The starting design was a helical minibinder modelled against a CinA C-terminal domain-containing protein from Paraburkholderia. The structures and all effects on binding described here came from computer prediction, not from experiments.

Target sequence: MNISKQIVGYLRSRSLVLASIETCTAGAITGMLADVASVAGCLDVGVVAHTSAALAGLPGAAGSAQPDEPLARALAEALLAQRAGHANVVLASIGWLTPEQERSVSAAHCFAWACLQGDQVVSASETVLFSGRRAEFKRSIARRALLGLPRFVDAFAS

Starting binder sequence: QIEKYFKRIDKVMKKAGKVDKKVRKLVKKIKKLLKGLKPKNPQEEQEYQELVDLFILIVFYYFKTGEFNDETVDVLKKMLKKLKKQ

The two are predicted to dock like this:
């Protein structure tokens, strides 16, 4: 099922502009949305950290390269602050694929979402264990990251 | 946790004014199947969570905005078909 049009429609309906940080998905998150005709004004910046050293050097990492939920939240909150006035929702997707593609379980992956609720920064995070082929993992990870946005944002709308 | 989202879904569906009765019935069927589904392993849990999140997206966006079309109906039908296969 293609989710790209639905995610962009959701972002537009909430006046959301997304900035993102990703690692092993190598741009798949922004790439999944970029070809939607109505995406204009919904995307700010996508950051791809290809190595542990690059990840540790990002604002909010404080030298940590351990892909866990505290790091994912810290990265997302830091990017939200850095992009104030340009993006108002952030997604961080951090983790590394194992070198073996045929394994039934490849790696745990950490997500975080951050946005403003009024004057307050709010965030959520989760850890998900992905399994399957390497090429399918990037798509599955990117889909999970994007589908978490409506669930996260609307958790605070009540 | 998931029960919280289903309660909010019910609230949104009650407030939605311009959604076809047939589509409302389709959404109610999908919700019932999602509530009764028990994933048995990590792969099924991933697929289940994707379906729940996609369902939340459809209800919170399309029922709230009234921007409902044949493409959205097709997504709902595919979800129902997938859920019936378990």
């Amino acid at each position: 099922m293609n989710i790209s049009k639905q995610i962009v429609g959701y972002l537009r309906s909430r006046s959301l502009v997304l900035a993102s940080i990703e690692t092993c998905t190598a741009g798949a998150i922004t790439g999944m949305l970029a070809d939607v005709a109505s995406v204009a004004g919904c995307l700010d910046v996508g950051v791809v950290a290809h190595t542990s050293a690059a990840l540790a050097g990002l604002p909010g990492a404080a030298g940590s390269a351990q892909p866990d939920e505290p790091l994912a939240r810290a990265l997302a909150e830091a990017l939200l602050a850095q992009r104030a006035g340009h993006a108002n929702v952030v997604l961080a997707s951090i983790g590394w694929l194992t070198p073996e593609q045929e394994r039934s379980v490849s790696a745990a992956h950490c997500f975080a979402w951050a946005c403003l609720q009024g004057d307050q920064v709010v965030s959520a995070s989760e850890t998900v264990l992905f399994s399957g082929r390497r090429a399918e993992f990037k798509r599955s990870i990117a889909r999970r990251a994007l589908l978490g946005l409506p669930r996260f944002v609307d958790a605070f709308a009540s | 946790q998931i029960e919280k989202y289903f309660k909010r879904i019910d609230k949104v569906m009650k407030k939605a004014g311009k959604v076809d009765k047939k589509v409302r019935k389709l959404v109610k069927k999908i919700k019932k199947l999602l509530k009764g589904l028990k994933p048995k392993n990590p792969q099924e849990e991933q697929e289940y969570q994707e379906l729940v999140d996609l369902f939340i997206l459809i209800v919170f966006y399309y029922f709230k905005t009234g921007e409902f079309n044949d493409e959205t109906v097709d997504v709902l039908k595919k979800m129902l078909k997938k859920l019936k296969k378990q």

The binder's third helix supplied most of the interface. Along it, Gln46 rested on target Phe130, Glu50 formed a salt bridge with target Arg143, and Asp53 formed one with target Arg151. Leu54 and Leu57 provided nonpolar packing, the former against target Met1 and Leu147, the latter against target Gln6, Ile7, Tyr10 and Pro150. Binder Phe60 and Tyr61 lay near the end of the target's first helix.

On either side, the binder's first helix reached target Arg151 and Asp154, while its fourth helix covered target Met1 and paired Glu71 with target Lys5. Each mutant was made from, and compared with, the best design so far, called the reference.

## Mutant 1

D10E/D53Y was a poorer predicted binder than the starting design. Binder position 10, in the first helix, had no steady target contact with either side chain. At position 53, aspartate had packed on target Leu147 and Arg151 and paired with the arginine's positive charge. Tyrosine kept the packing and extended it to target Arg144, but offered Arg151 a hydrogen bond in place of the salt bridge. Binder Arg8 and Glu50 also lost some packing. The extra aromatic surface may have been poor compensation for a charge on this arginine-rich face.

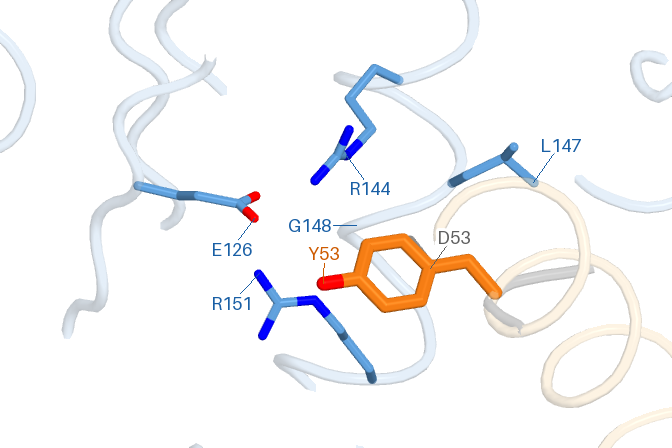
D53Y is shown with target Glu126, Arg144, Leu147, Gly148 and Arg151, with the old side chain in gray, the new one in orange and target residues in blue. The close-ups each come from a single predicted structure, whose polar contacts are dashed; a bond that most other predictions lack is treated as absent in the text.

## Mutant 2

D10E/Q46N/D53Y was also expected to be a weaker binder than the reference. Binder Glu10 again made no steady contact. Shortening Gln46 to asparagine, early in the third helix, exchanged packing on target Phe130 for a hydrogen bond to target Arg144. Binder Tyr53 now hydrogen-bonded to target Glu126 as well as Arg151 and reached Gly148, but the salt bridge was still missing. A longer list of contacts did not make a better design.

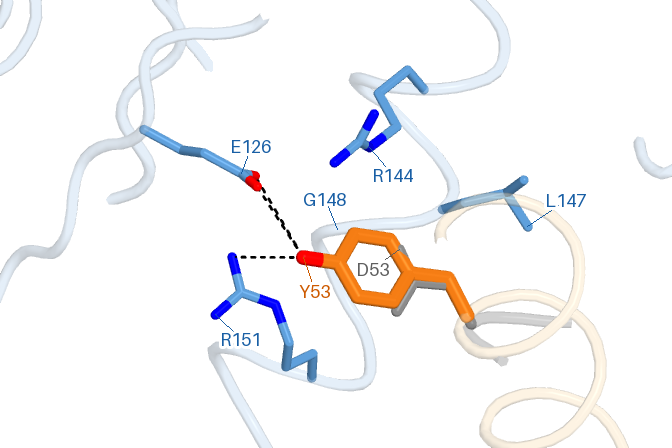
D53Y is shown among target Glu126, Arg144, Leu147, Gly148 and Arg151.

## Mutant 3

With D10E/D53Y/E67K, the design became a far poorer predicted binder. It could not be placed reliably on the target, so its contacts could not be read. It differed from mutant 1 only by E67K, which suggested that this charge reversal deepened the loss. Binder Glu67 sat in a loop without steady target contact, so the contacts gave no explanation. One possibility was that added positive charge was unwelcome near a basic target surface.

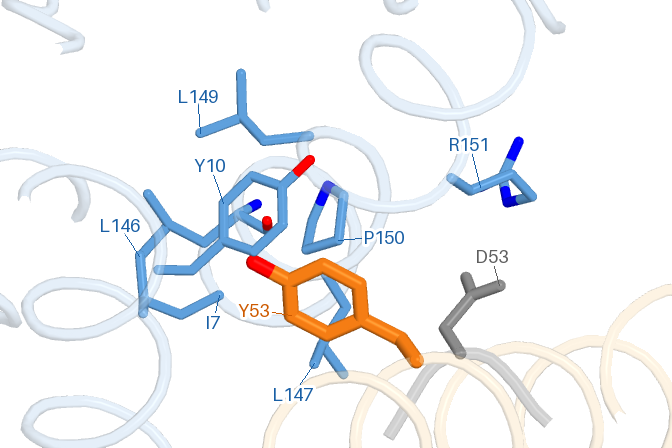
D53Y is superimposed on the reference pose, near target Tyr10, Leu147, Pro150 and Arg151.

## Mutant 4

R8K/D53Y/E67K was expected to be a much weaker binder, and its placement was likewise uncertain. In the reference, binder Arg8 had packed on target Asp154 and hydrogen-bonded to its backbone. Lysine preserves the charge but has a shorter reach and fewer hydrogen-bond donors. Its role could not be separated out, however, and the D53Y/E67K pair shared with mutant 3 was the simpler suspect.

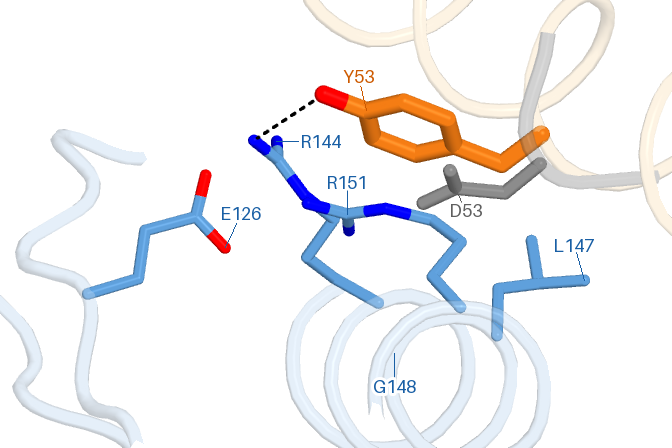
D53Y is drawn beside target Glu126, Arg144, Leu147, Gly148 and Arg151.

## Mutant 5

F60S/Y61H/E71H gave a poorer predicted binder. Binder Ser60 kept the backbone hydrogen bond to target Arg14, which needs no particular side chain, and packed on target Tyr10 instead of Asp154. Binder Tyr61 had rested on target Gly9, Tyr10 and Ser13, whereas the smaller histidine only grazed Gly9 and Ser13. His71 still touched target Lys5 but gave up the salt bridge, and binder Tyr5 and Arg8 lost their contacts. Any of these losses could have contributed.

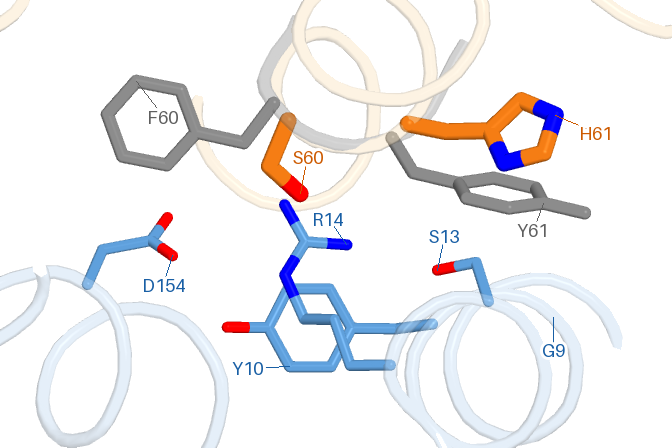
F60S and Y61H are shown with target Gly9, Tyr10, Ser13, Arg14 and Asp154.

## Mutant 6

L57F/F60W was expected to be a weaker binder than the reference. No dependable pose emerged. Both mutations enlarged side chains on the binder's third helix, and Leu57 had already fitted between the target's first helix and Pro150. A rigid ring there, with tryptophan a turn away, may have crowded the interface.

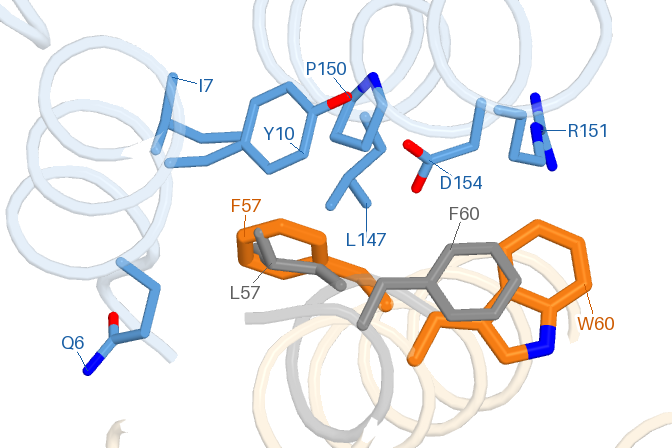
L57F and F60W are shown with target Gln6, Ile7, Tyr10, Leu147, Pro150, Arg151 and Asp154.

## Mutant 7

D53Q/F60E made a much poorer predicted binder, with no well-defined position on the target. Glutamine can hydrogen-bond but cannot replace binder Asp53's charge pairing with target Arg151. Glutamate at binder position 60 put a negative charge where phenylalanine had touched target Asp154. Lost attraction and new repulsion were both plausible causes.

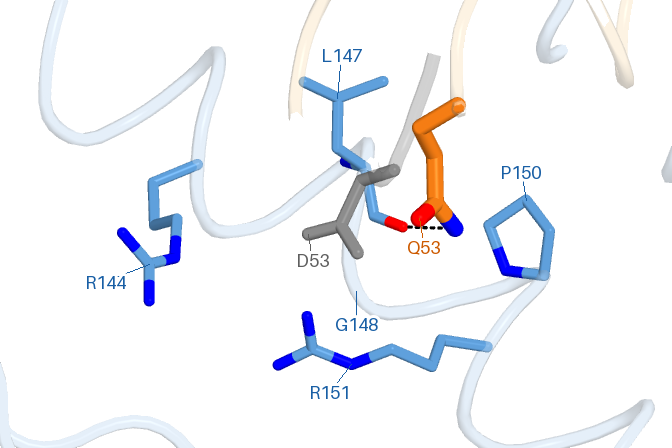
D53Q is shown near target Arg144, Leu147, Gly148, Pro150 and Arg151.

## Mutant 8

The D53P/F60K mutant was expected to be a far weaker binder and also lacked a trustworthy pose. Proline removed the charge at binder position 53 and, having no backbone amide hydrogen, probably disturbed the main binding helix. Binder Lys60 may additionally have been repelled by target Arg14.

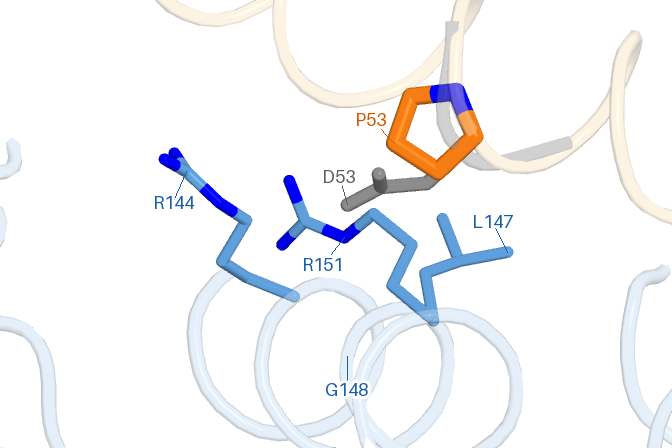
D53P is drawn with target Arg144, Leu147, Gly148 and Arg151.

## Mutant 9

E50D/F60S/T72D was a better predicted binder and became the new reference. Binder Asp50 retained glutamate's contacts with target Arg143 and Leu147 and added a salt bridge to Arg144, so the shorter acid appeared well placed between the neighboring arginines. In the binder's fourth helix, Thr72 had made no steady contact, but Asp72 hydrogen-bonded to target Gln6. Binder Gln49 also gained a hydrogen bond to target Arg144.

Binder Ser60 made no steady contact, Tyr5 lost its packing, and Arg8 moved from target Asp154 to the like-charged Arg151. The new polar interactions presumably outweighed these costs, although no single mutation could be credited. The phenylalanine at position 60 was evidently dispensable in this combination.

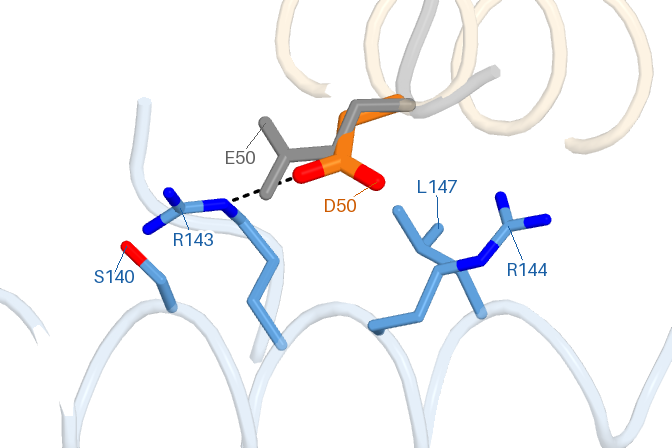
E50D is shown with target Ser140, Arg143, Arg144 and Leu147.

## Mutant 10

Against the new reference, Y61I/V75I/K82F was expected to be a weaker binder. Binder Tyr61 had by now been packing only on target Ser13, and isoleucine shifted to Gln6, Gly9 and Tyr10. In the binder's fourth helix, Ile75 packed on target Gln6, which valine had only brushed, while Phe82 lost lysine's faint contact with target Met1. Binder Ser60 gained contacts, but Gln49 lost its hydrogen bond to target Arg144. This mixed picture did not clearly explain the decline.

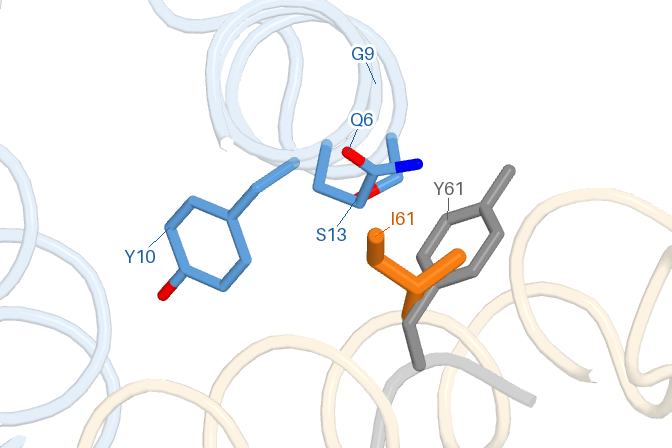
Y61I is shown against target Gln6, Gly9, Tyr10 and Ser13.

## Mutant 11

D50N/L57R produced a far poorer predicted binder, whose pose could not be settled. Asparagine kept the size of binder Asp50 but removed the charge that had paired with target Arg143 and Arg144. Arginine at binder position 57 introduced a long, charged side chain where leucine had packed on target Gln6, Tyr10 and Pro150. Either change might have been enough to disrupt the interface.

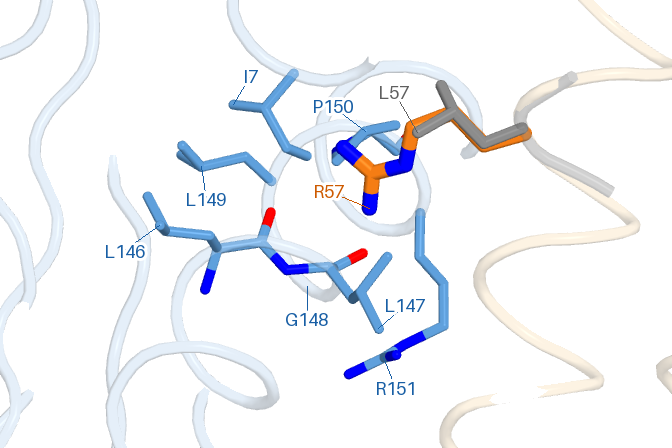
L57R is overlaid on the reference pose, near target Ile7, Leu147, Pro150 and Arg151.

## Mutant 12

M13L/Q46N was expected to be a stronger binder, and both mutations were carried forward. Binder position 13, in the first helix, had no steady target contact before or after. Binder Asn46 gave up glutamine's packing on target Phe130 and hydrogen-bonded to target Arg144 and the backbone of Leu129, on which binder Pro42 now packed. The shorter amide seemed suited to linking the target's strand and helix, though an indirect effect of Leu13 remained possible. Q46N had not rescued mutant 2, where it accompanied D53Y and did not bond to the strand.

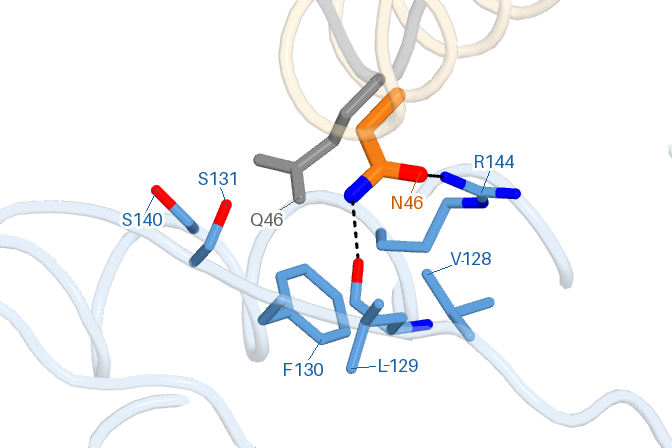
Q46N is shown with target Val128, Leu129, Phe130, Ser131, Ser140 and Arg144.

## Mutant 13

D53N/L57I was a poorer predicted binder than the updated reference. Binder Asn53 still packed on target Leu147 but lost both the salt bridge and the packing with Arg151. Binder Ile57 kept target Gln6 and Pro150 but no longer reached Tyr10. These conservative mutations suggested that charge at position 53, side-chain shape at position 57, or both mattered more than size alone.

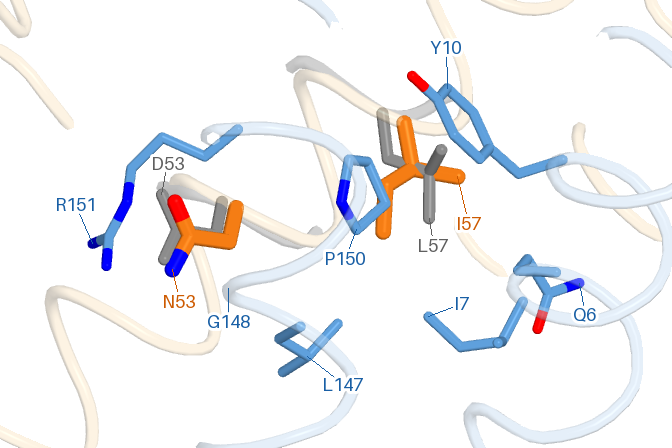
L57I and D53N are shown with target Gln6, Ile7, Tyr10, Leu147, Pro150 and Arg151.

## Mutant 14

R8T/I58M left predicted binding essentially unchanged, and the reference was kept. Binder Arg8 had no steady target contact in this reference, and neither did threonine. In the binder's third helix, Met58 packed on target Gln6 just as isoleucine had, and Leu51 gained packing on target Met1. Positions 8 and 58 appeared tolerant of these replacements.

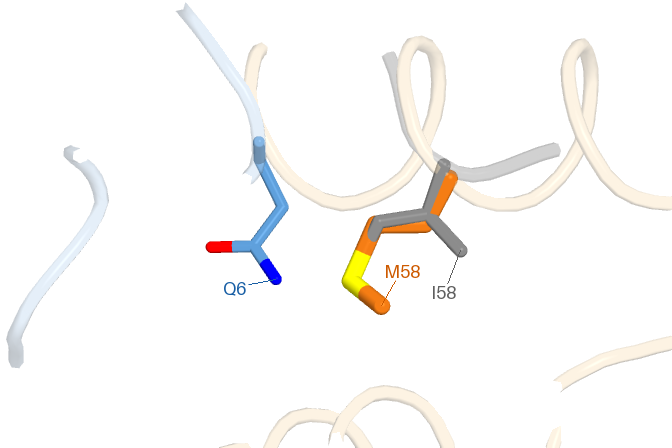
I58M is shown beside target Gln6.

## Mutant 15

L51F/Y61F was expected to be a stronger binder and replaced the reference. Binder Leu51 had only skimmed target Met1, and Phe51 made no steady contact. Without its hydroxyl, the ring at binder position 61 moved from target Ser13 onto Gln6, Gly9 and Tyr10. Farther along the interface, binder Asn46 engaged target Arg144 more fully and Glu47 gained a salt bridge to target Arg143, while Leu54 left target Met1.

A flat ring may have suited the surface opened up by target Gly9. However, Ile61 had reached the same residues in mutant 10, so those contacts alone did not account for the gain, and Phe51 may have helped indirectly.

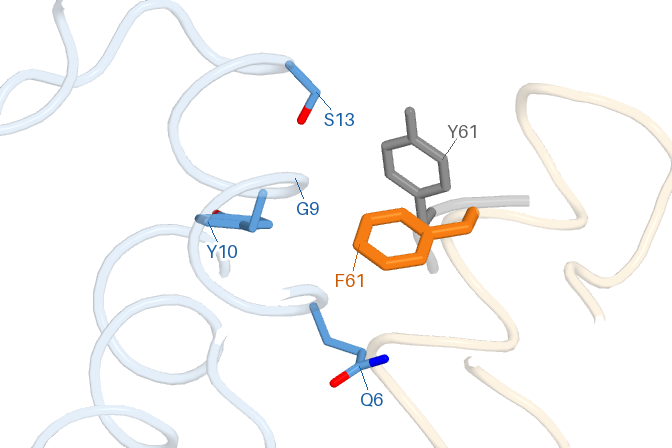
Y61F is shown against target Gln6, Gly9, Tyr10 and Ser13.

## The final design and what the target wants

Mutant 15 was the best design overall. It carried M13L/Q46N/E50D/L51F/F60S/Y61F/T72D, had a confidently modelled interface, and was a far better predicted binder than the start.

Final binder sequence: QIEKYFKRIDKVLKKAGKVDKKVRKLVKKIKKLLKGLKPKNPQEENEYQDFVDLFILIVSFYFKTGEFNDEDVDVLKKMLKKLKKQ

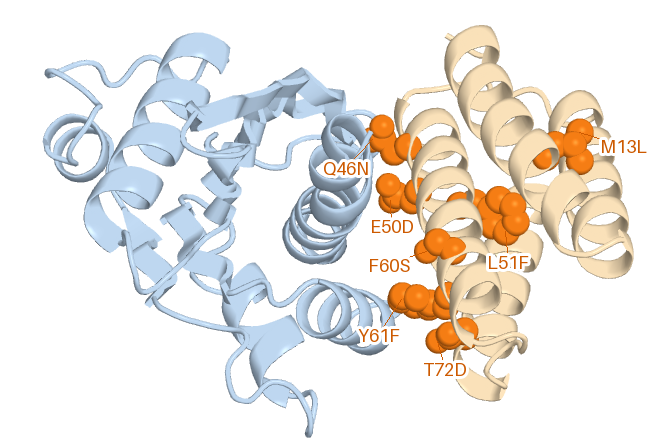
The final complex is shown with the target in pale blue, the binder in pale orange and the side chains that differ from the start as orange spheres.

The predictions favored a binder helix that met the target's arginines with acids: Asp50 against Arg143 and Arg144, supported by Glu47, and Asp53 against Arg151. They favored a short amide at binder position 46, within reach of the target's Leu129 backbone. Nonpolar packing came from binder Leu54, Leu57 and Phe61, against a surface including target Gln6, Gly9, Tyr10, Leu147 and Pro150. On the binder's fourth helix, the favored design paired Glu71 with target Lys5 and Asp72 with target Gln6, and covered target Met1, while position 60 needed no more than serine.

The predictions disfavored every mutant that removed the negative charge at binder position 50 or 53, replaced Leu57, or put lysine at position 67. Because these mutations always came with others, they marked things to avoid rather than proven individual causes. Overall, well-placed acids and a close-fitting leucine were favored over added bulk at the center of the interface.